Designing a minibinder against a PilZ domain-containing protein from Aeromonas

The surface that the binder covers on this Aeromonas PilZ domain-containing protein is a patch of strands bordered by loops, one rich in glycine and another bearing leucine, phenylalanine and proline. The binder is a helical protein of 73 residues.

Target sequence: MESQTIHSSFTSRKERVDSVFPIGYDSRRHRRFTLAGGGYTVMCEYNGRLLDCIRPMLQVIVRDISIGGAGLLSKKNLAAGRHLLIPSPHTSTLVKARVVYCANDQLFPTLFRIGVKWCQYPSSQLFYEWEMYITKQEKSHFHEQHSQLIAAHL

Starting binder sequence: SIEEKKIINELGVNQPDPEMQQLLLDNYELYLKRRQEQIKTSKYPKEEQAELDIKIKLFKKAKKIVAIQRAQQ

Predicted structure:
Amino acid sequence: MESQTIHSSFTSRKERVDSVFPIGYDSRRHRRFTLAGGGYTVMCEYNGRLLDCIRPMLQVIVRDISIGGAGLLSKKNLAAGRHLLIPSPHTSTLVKARVVYCANDQLFPTLFRIGVKWCQYPSSQLFYEWEMYITKQEKSHFHEQHSQLIAAHL
Amino acid sequence: SIEEKKIINELGVNQPDPEMQQLLLDNYELYLKRRQEQIKTSKYPKEEQAELDIKIKLFKKAKKIVAIQRAQQ
């Protein structure tokens, strides 16, 4: 039987708000890894209307990733529940993700910060495609998580 | 410092797409201008200004690095 221990307040002091994501985004189950260079820029496909012969495209910056999802910056507001097809950085494999939140970004005021969840967990191989983009400071933790995925046969 | 390197990374200093790099820098500059205006009516203007001055200094450093990089292309 698991129990949740109530934690201390997020607001005990004036926080440095500049890089804080909305609380619901962080996906409490998975570590996020920050990408180098301010993120990886990619063209995503909308997956909203199946009868559409035209697939609308959206340019996003992938700011961070985890085995459960990703953090994005976008010029466009996307409603929660929308789907995106995000190409992986090496093989361009289209990975389906669902928008779980979208909010104005504090540090980049003309952009929206978007949290997405992968519709299914990526394979260890697909997850590892991001390794070359992970910041140097986080690569060892990334490799540890990748090893855990391999050990769990994912 | 490690914290300074993290902020510089978030600003996109090493972003290979120059359009996206400029987008991040322009937006952060807008953020700094908004913060400077907000401090005028804040409860702790002296402390908030000190924090903002650090960010402005780091932003200027990031722009300088980008300018050097672009001059070398």

At the start, the binder's helix 1 and the loop after it hydrogen-bond to the target's glycine-rich loop around Gly37. Helix 2 runs from the target's strand residues Thr41, Gln59 and Ile61 to its loop spanning Leu107 to Leu111. Every structure and outcome here is a computed prediction, and none is a laboratory measurement. Each mutant is made from, and compared with, the current lead, meaning the best design so far. Substitutions are always in the binder.

1. In the presence of Tyr28→Leu, predicted binding is greatly diminished. Tyr28, on helix 2, rests against the target's Leu107, whereas the leucine mutant cannot be placed reliably on the target. Leucine is hydrophobic too, but it is shorter and has no flat ring, so the shape or reach of tyrosine may matter here. The starting design remains the current lead.

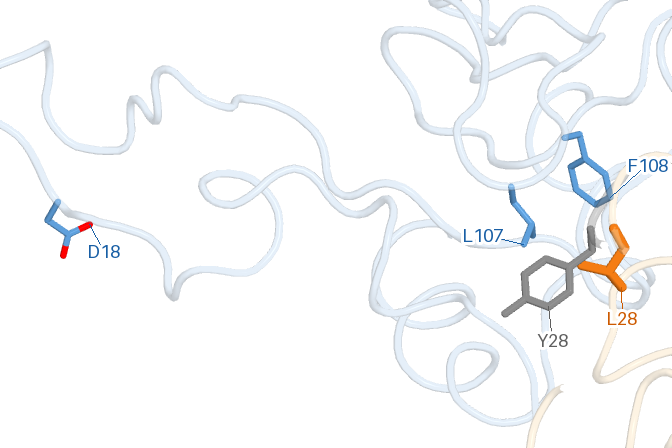
Tyr28→Leu near target Asp18, Leu107 and Phe108, with the old side chain in gray, the new one in orange and target residues in blue. Here and below, any dashes link polar atoms that lie close in one sampled model; the description keeps to bonds found in a majority of the models.

2. Compared with the current lead, the binder carrying Glu3→Lys shows a loss of predicted affinity. Neither side chain at this helix 1 position keeps a contact with the target, so contacts do not explain the loss. A negative charge often stabilizes the start of a helix, and reversing it might have a cost. Glu3 stays.

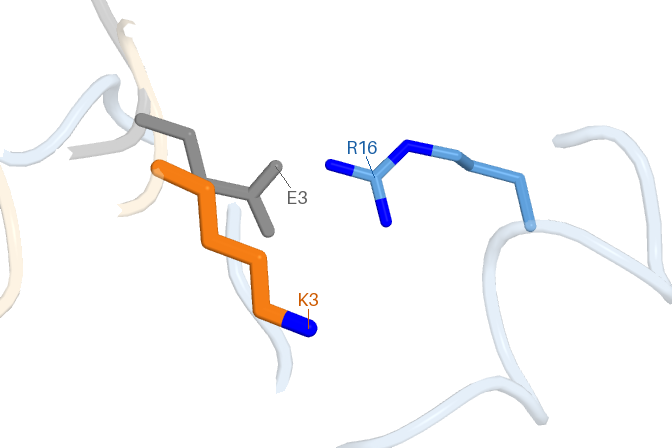
Glu3→Lys, shown with target Arg16.

3. The predicted effect of Ile8→Ala with Lys57→Glu is favorable. Position 8, on helix 1, and position 57, on helix 3, have no lasting target contact before or after. The binder's Asn9, however, gains a hydrogen bond to the backbone of target Gly38. Alanine favors helices and might help settle its neighbor, but neither substitution can be credited separately. Both are carried forward in the new lead.

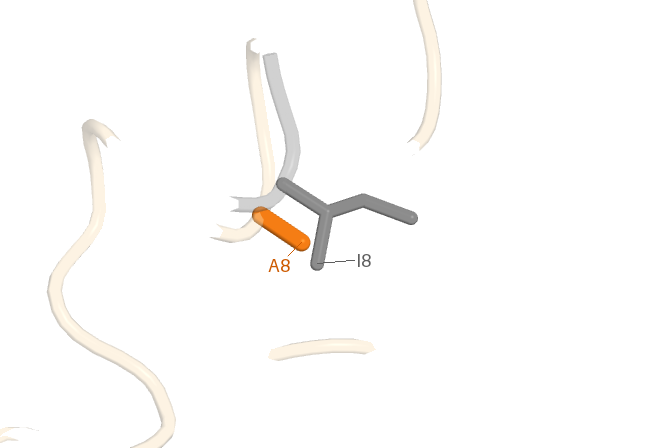
Ile8→Ala, with no target residue near enough to draw.

4. With Ile56→Arg and Arg70→Gln, modelled binding is much weaker. Both positions lie on helix 3 and make no persistent contact with the target, yet the mutant has no dependable binding arrangement. An effect on the binder's own fold is possible, although the contacts give no explanation and the pair cannot be separated. Neither is kept.

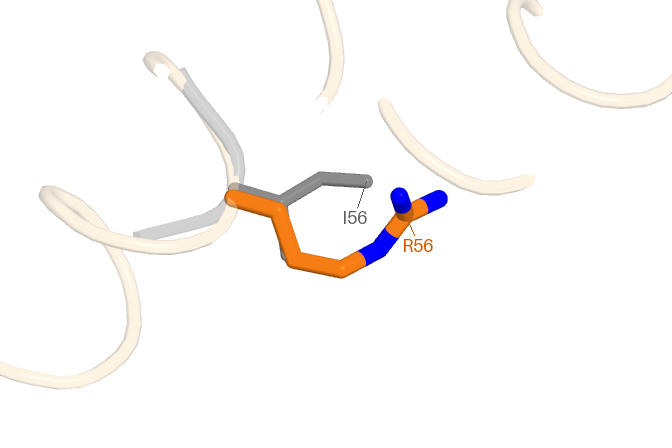
Ile56→Arg, with the mutant overlaid on the earlier design's pose and no target residue close enough to show.

5. Relative to the current lead, the Lys55→Tyr mutant shows a large drop in predicted affinity. Lys55, on helix 3, does not engage the target, and with tyrosine there the binder's placement becomes uncertain. A flexible, charged side chain gives way to an aromatic ring, but no direct contact accounts for the result. The lead is unchanged.

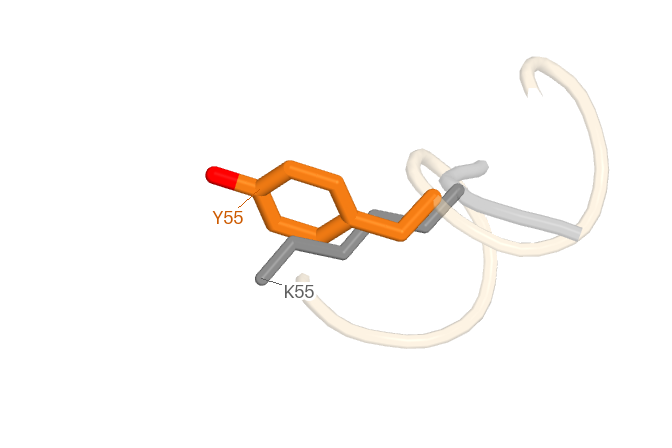
Lys55→Tyr, with no target residue within drawing range.

6. The computed effect of Asn27→Met on binding is strongly unfavorable. Asn27, on helix 2, nestles against target Phe108, Pro109 and Thr110, and hydrogen-bonds to both the backbone and side chain of Thr110. The methionine mutant finds no convincing position. Methionine cannot reproduce an amide's hydrogen bonding, which suggests that this spot needs a polar partner as well as packing. Asn27 is retained.

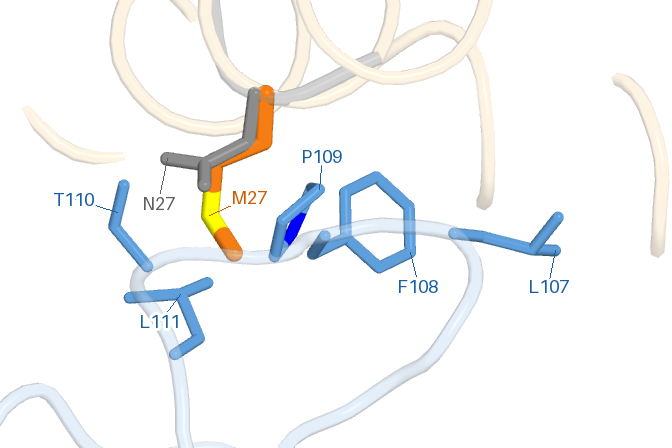
Asn27→Met beside target Leu107 to Leu111, with the mutant overlaid on the earlier design's pose.

7. In the presence of Leu23→Ile, Tyr28→Leu and Arg70→Gln, predicted binding falls sharply. In the current lead, Leu23 of helix 2 lies against target Lys75 and Leu111, and Tyr28 against Leu107 and Phe108. The mutant docks differently: Ile23 holds no contact, Leu28 meets target Met43 and Met57, and position 70 still stays clear of the target. New hydrophobic contacts need not mean a better interface. Tyr28→Leu is already costly alone, so little can be inferred about the other two, and all are dropped.

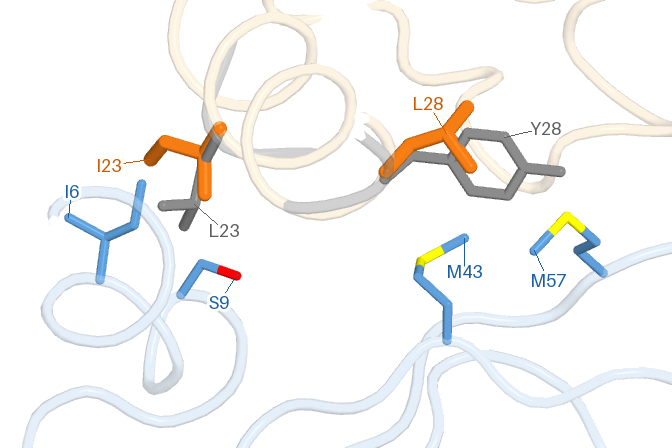
Tyr28→Leu and Leu23→Ile with target Ile6, Ser9, Met43 and Met57, the old binder overlaid on the new pose.

8. Against the current lead, the binder carrying Asn14→Gln and Met20→Tyr shows a severe loss of predicted affinity. Asn14, on helix 1, only grazes target Gly37, while Met20, on helix 2, lies across Thr41, Gln59 and Ile61. The mutant has no well-defined place on the target. A rigid ring may fit these strands less well than flexible methionine, though the longer amide at position 14 could also contribute. Neither is adopted.

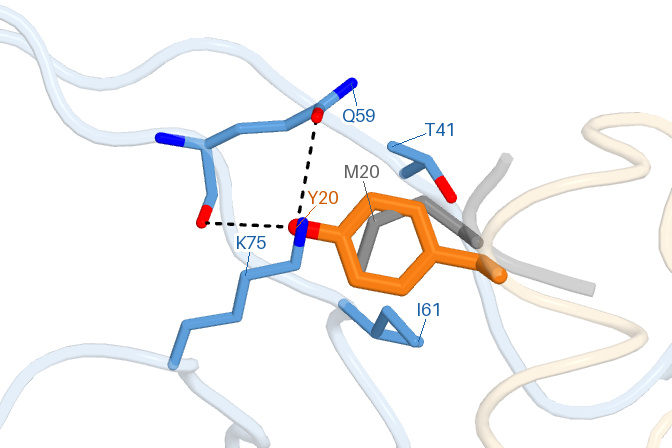
Met20→Tyr, shown with target Thr41, Gln59, Ile61 and Lys75.

9. Together, Asp17→Asn, Tyr28→Met and Arg34→Gly have a strongly unfavorable predicted effect. In the binder's loop, Asp17 brushes target Thr41 and Gln59, while Asn17 settles on Thr41. Met28 keeps the tyrosine's partners, Leu107 and Phe108, and adds Phe10. Glycine gives up the contact between Arg34, on helix 2, and target Pro109.

The binder also shifts. Its Gly12 backbone gains a hydrogen bond to target Arg63, but its Asn9 loses packing on Ala36 and hydrogen bonds to the Leu35 and Gly38 backbones. These losses, or glycine's tendency to loosen helices, may outweigh the gains, but no single substitution can be blamed. The lead stands.

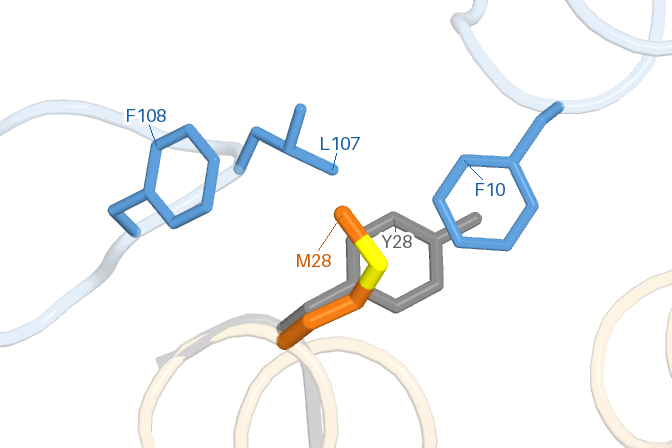
Tyr28→Met with target Phe10, Leu107 and Phe108, the old binder overlaid on the new pose.

10. With Gly12→Leu, Gln15→Val and Ile56→Arg, predicted binding is enhanced. Gly12, on helix 1, only skims target Gly37 and Gly38, whereas Leu12 reaches Phe108. In the binder's loop, Gln15 hydrogen-bonds to target Thr41 and the backbones of Gly37 and Gly39, while Val15 merely brushes Ile61. Position 56 remains out of contact.

The binder shifts, and its Asn9 lets go of target Leu35, Ala36 and Gly37. Instead, binder Ile7 meets Thr34, and binder Glu10 lies against Gly37 and hydrogen-bonds to its backbone. Covering the Phe108 ring with leucine plausibly repays the lost hydrogen bonds, though the credit belongs to the set. Ile56→Arg, part of the loss in mutant 4, is at least compatible with a gain here. All three enter the new lead.

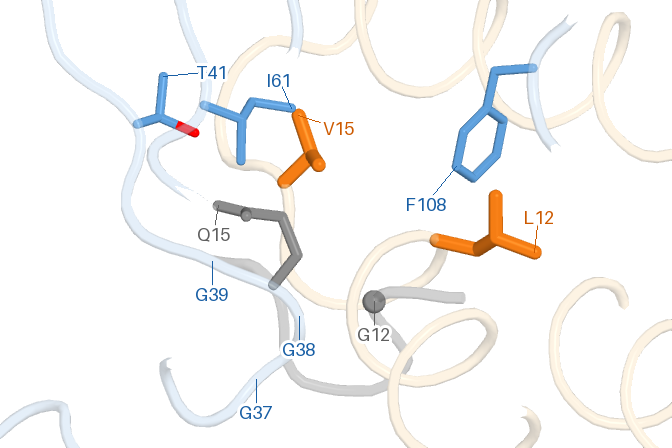
Gln15→Val and Gly12→Leu, shown with target Gly37 to Gly39, Thr41, Ile61 and Phe108.

11. Compared with this lead, the binder carrying Leu23→Ile and Tyr28→Leu shows far lower predicted affinity. Leu23 still covers target Lys75 and Leu111 in the lead, and Tyr28 covers Leu107 and Phe108, but the mutant cannot be docked with any certainty. Isoleucine branches closer to the backbone than leucine and may fit differently, although the change at position 28 could account for the whole loss. Both are discarded.

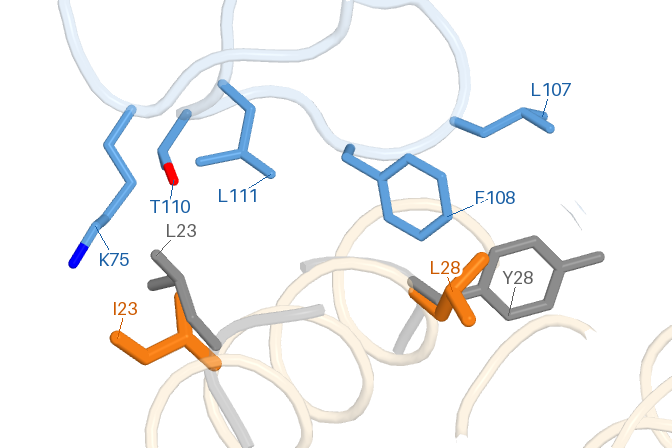
Tyr28→Leu and Leu23→Ile near target Lys75, Leu107, Phe108, Thr110 and Leu111, with the mutant overlaid on the earlier design's pose.

12. The predicted effect of Tyr28→Leu alone on the current lead is strongly unfavorable. Without the tyrosine against target Leu107 and Phe108, no reliable complex emerges. This echoes mutant 1 and shows that mutant 11 does not need Ile23 to explain its loss. Every mutant with leucine or methionine here fares poorly, consistent with a preference for a broad aromatic face. Tyr28 stays.

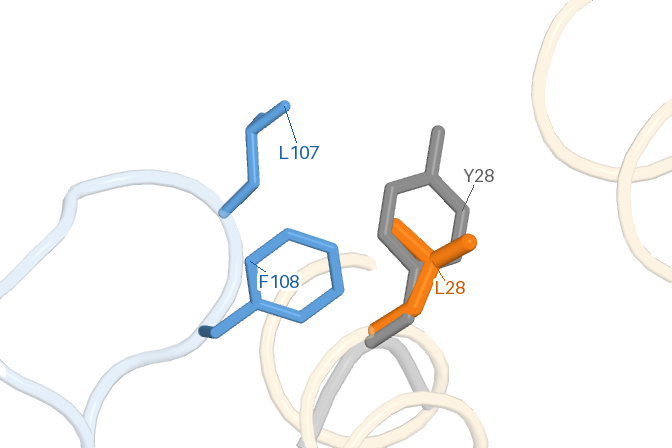
Tyr28→Leu beside target Leu107 and Phe108, with the mutant overlaid on the earlier design's pose.

13. In the presence of Glu3→Tyr and Leu11→Val, modelled binding is greatly reduced. Glu3 makes only glancing contact with target Gln137. Leu11, also on helix 1, sits among target Gly38, Ile61, Arg63 and Phe108, with its backbone hydrogen-bonded to that of Gly37. The mutant's position is unresolved. Valine is shorter and less suited to helices, so it may leave this site underfilled, but mutant 2 warns that position 3 can matter too. Neither is kept.

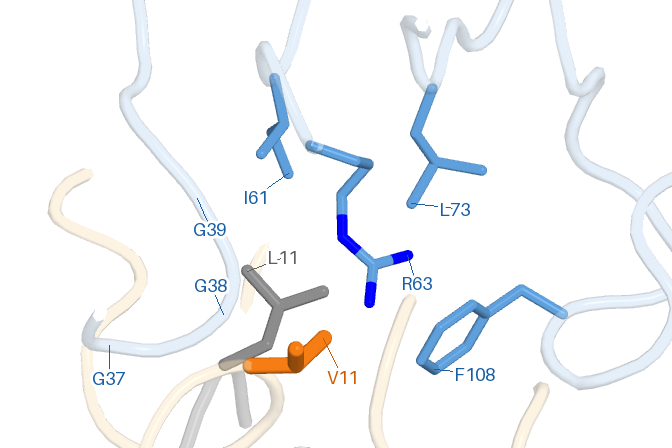
Leu11→Val among target Gly37 to Gly39, Ile61, Arg63, Leu73 and Phe108, with the mutant overlaid on the earlier design's pose.

14. Relative to the current lead, the Tyr31→Arg mutant shows a steep fall in predicted affinity. Tyr31, on helix 2, lies over target Gln106, Leu107 and Pro109, and the arginine mutant has no trustworthy docking. Aromatic rings stack well on proline, and a flexible, charged side chain is probably a poor replacement on this largely nonpolar patch. The lead keeps Tyr31.

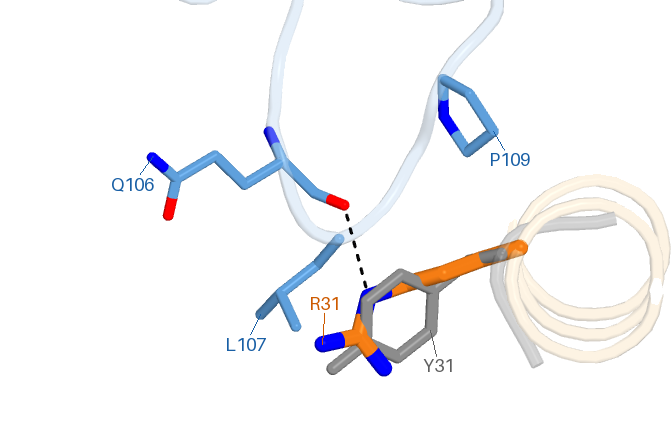
Tyr31→Arg, shown with target Gln106, Leu107 and Pro109.

15. The computed effect of Glu10→Gln with Asn27→Ile is strongly unfavorable. In the lead, Glu10 hydrogen-bonds to the target's Gly37 backbone and Asn27 to Thr110, but the mutant cannot be positioned reliably. Glutamine can still form hydrogen bonds, whereas the isoleucine side chain cannot. Given mutant 6, losing the amide at position 27 is the likelier cause, though this pair does not isolate it. Both are set aside.

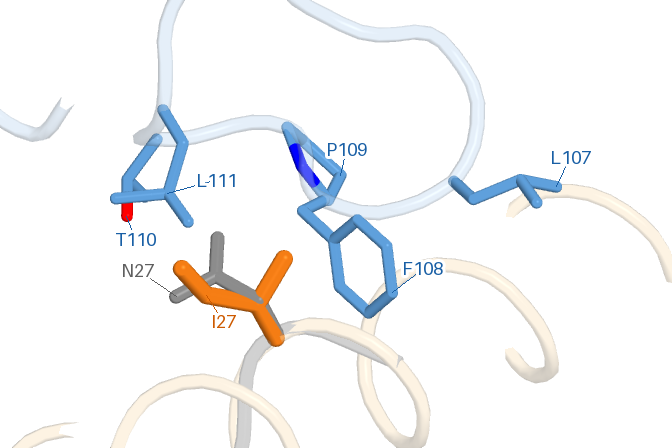
Asn27→Ile beside target Leu107 to Leu111, with the mutant overlaid on the earlier design's pose.

16. With Tyr31→Val, predicted binding is much diminished. The ring that covers target Gln106, Leu107 and Pro109 is gone, and the binder's placement is again uncertain. Since small, nonpolar valine and long, charged arginine both do badly, this position appears to favor a large, flat side chain. The lead is unchanged.

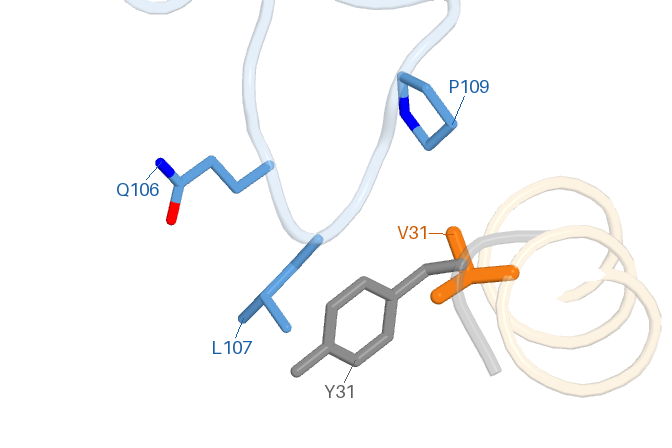
Tyr31→Val, shown with target Gln106, Leu107 and Pro109.

17. Compared with the current lead, the binder carrying Lys55→Tyr shows a large gain in predicted affinity. Neither lysine nor tyrosine at this helix 3 position holds a target contact, but the binder's Lys5 now rests on target Leu107. The effect is presumably indirect, perhaps through how the helices sit together. The same substitution is very costly in mutant 5, before positions 12, 15 and 56 change, so its value depends on the surrounding sequence in a way the contacts do not explain. It is carried forward.

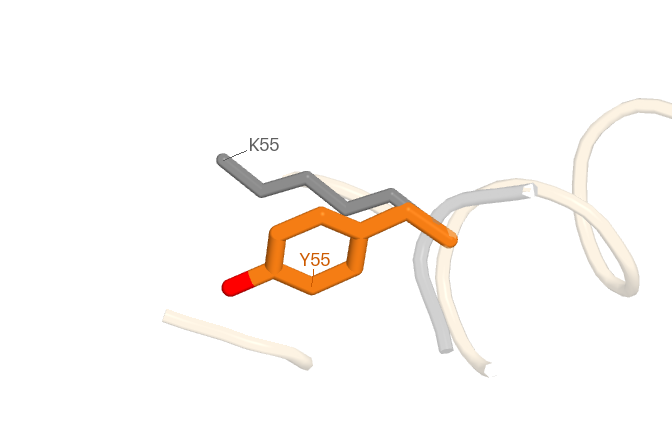
Lys55→Tyr, with no target residue close enough to draw.

Mutant 17 is the best design overall, with a confidently modelled interface and predicted binding far better than that of the start. It carries Ile8→Ala, Gly12→Leu, Gln15→Val, Lys55→Tyr, Ile56→Arg and Lys57→Glu.

Final binder sequence: SIEEKKIANELLVNVPDPEMQQLLLDNYELYLKRRQEQIKTSKYPKEEQAELDIYRELFKKAKKIVAIQRAQQ

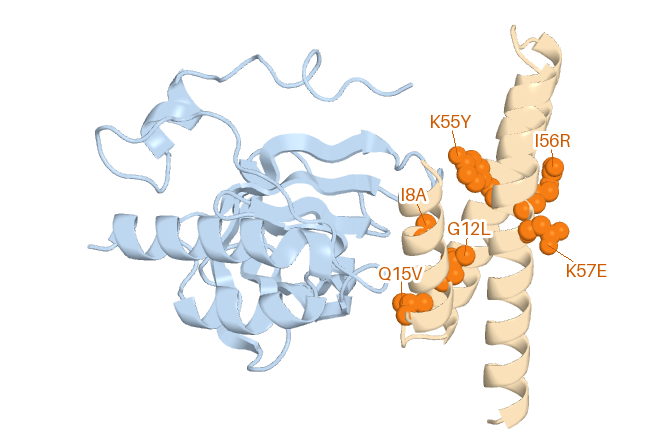
The whole final complex, with the target in pale blue, the binder in pale orange and side chains that differ from the start as orange spheres.

The predictions favor a binder that grips the target's loop from Leu107 to Leu111. The clearest preferences are on helix 2: aromatic rings at binder position 28, against target Leu107 and Phe108, and at position 31, against Leu107 and Pro109, with a small amide at position 27 to hydrogen-bond to Thr110. Binder Leu23, Leu24 and Leu30 add nonpolar packing along the same loop.

With less direct evidence, the predictions also favor leucine at binder positions 11 and 12 around target Phe108, and flexible Met20 against target Gln59 and Lys75. Polar groups complete the final model, with binder Glu10 and Asn14 bonding to the target's Gly37 backbone and binder Asp17 to Gln59.

They disfavor trading either helix 2 tyrosine for the nonaromatic residues tried, making position 27 hydrophobic, or placing lysine at position 3. Positions away from the interface are not free to vary either: the predictions favor Tyr55 in one sequence and disfavor it in another, so such substitutions are best judged afresh in each lead.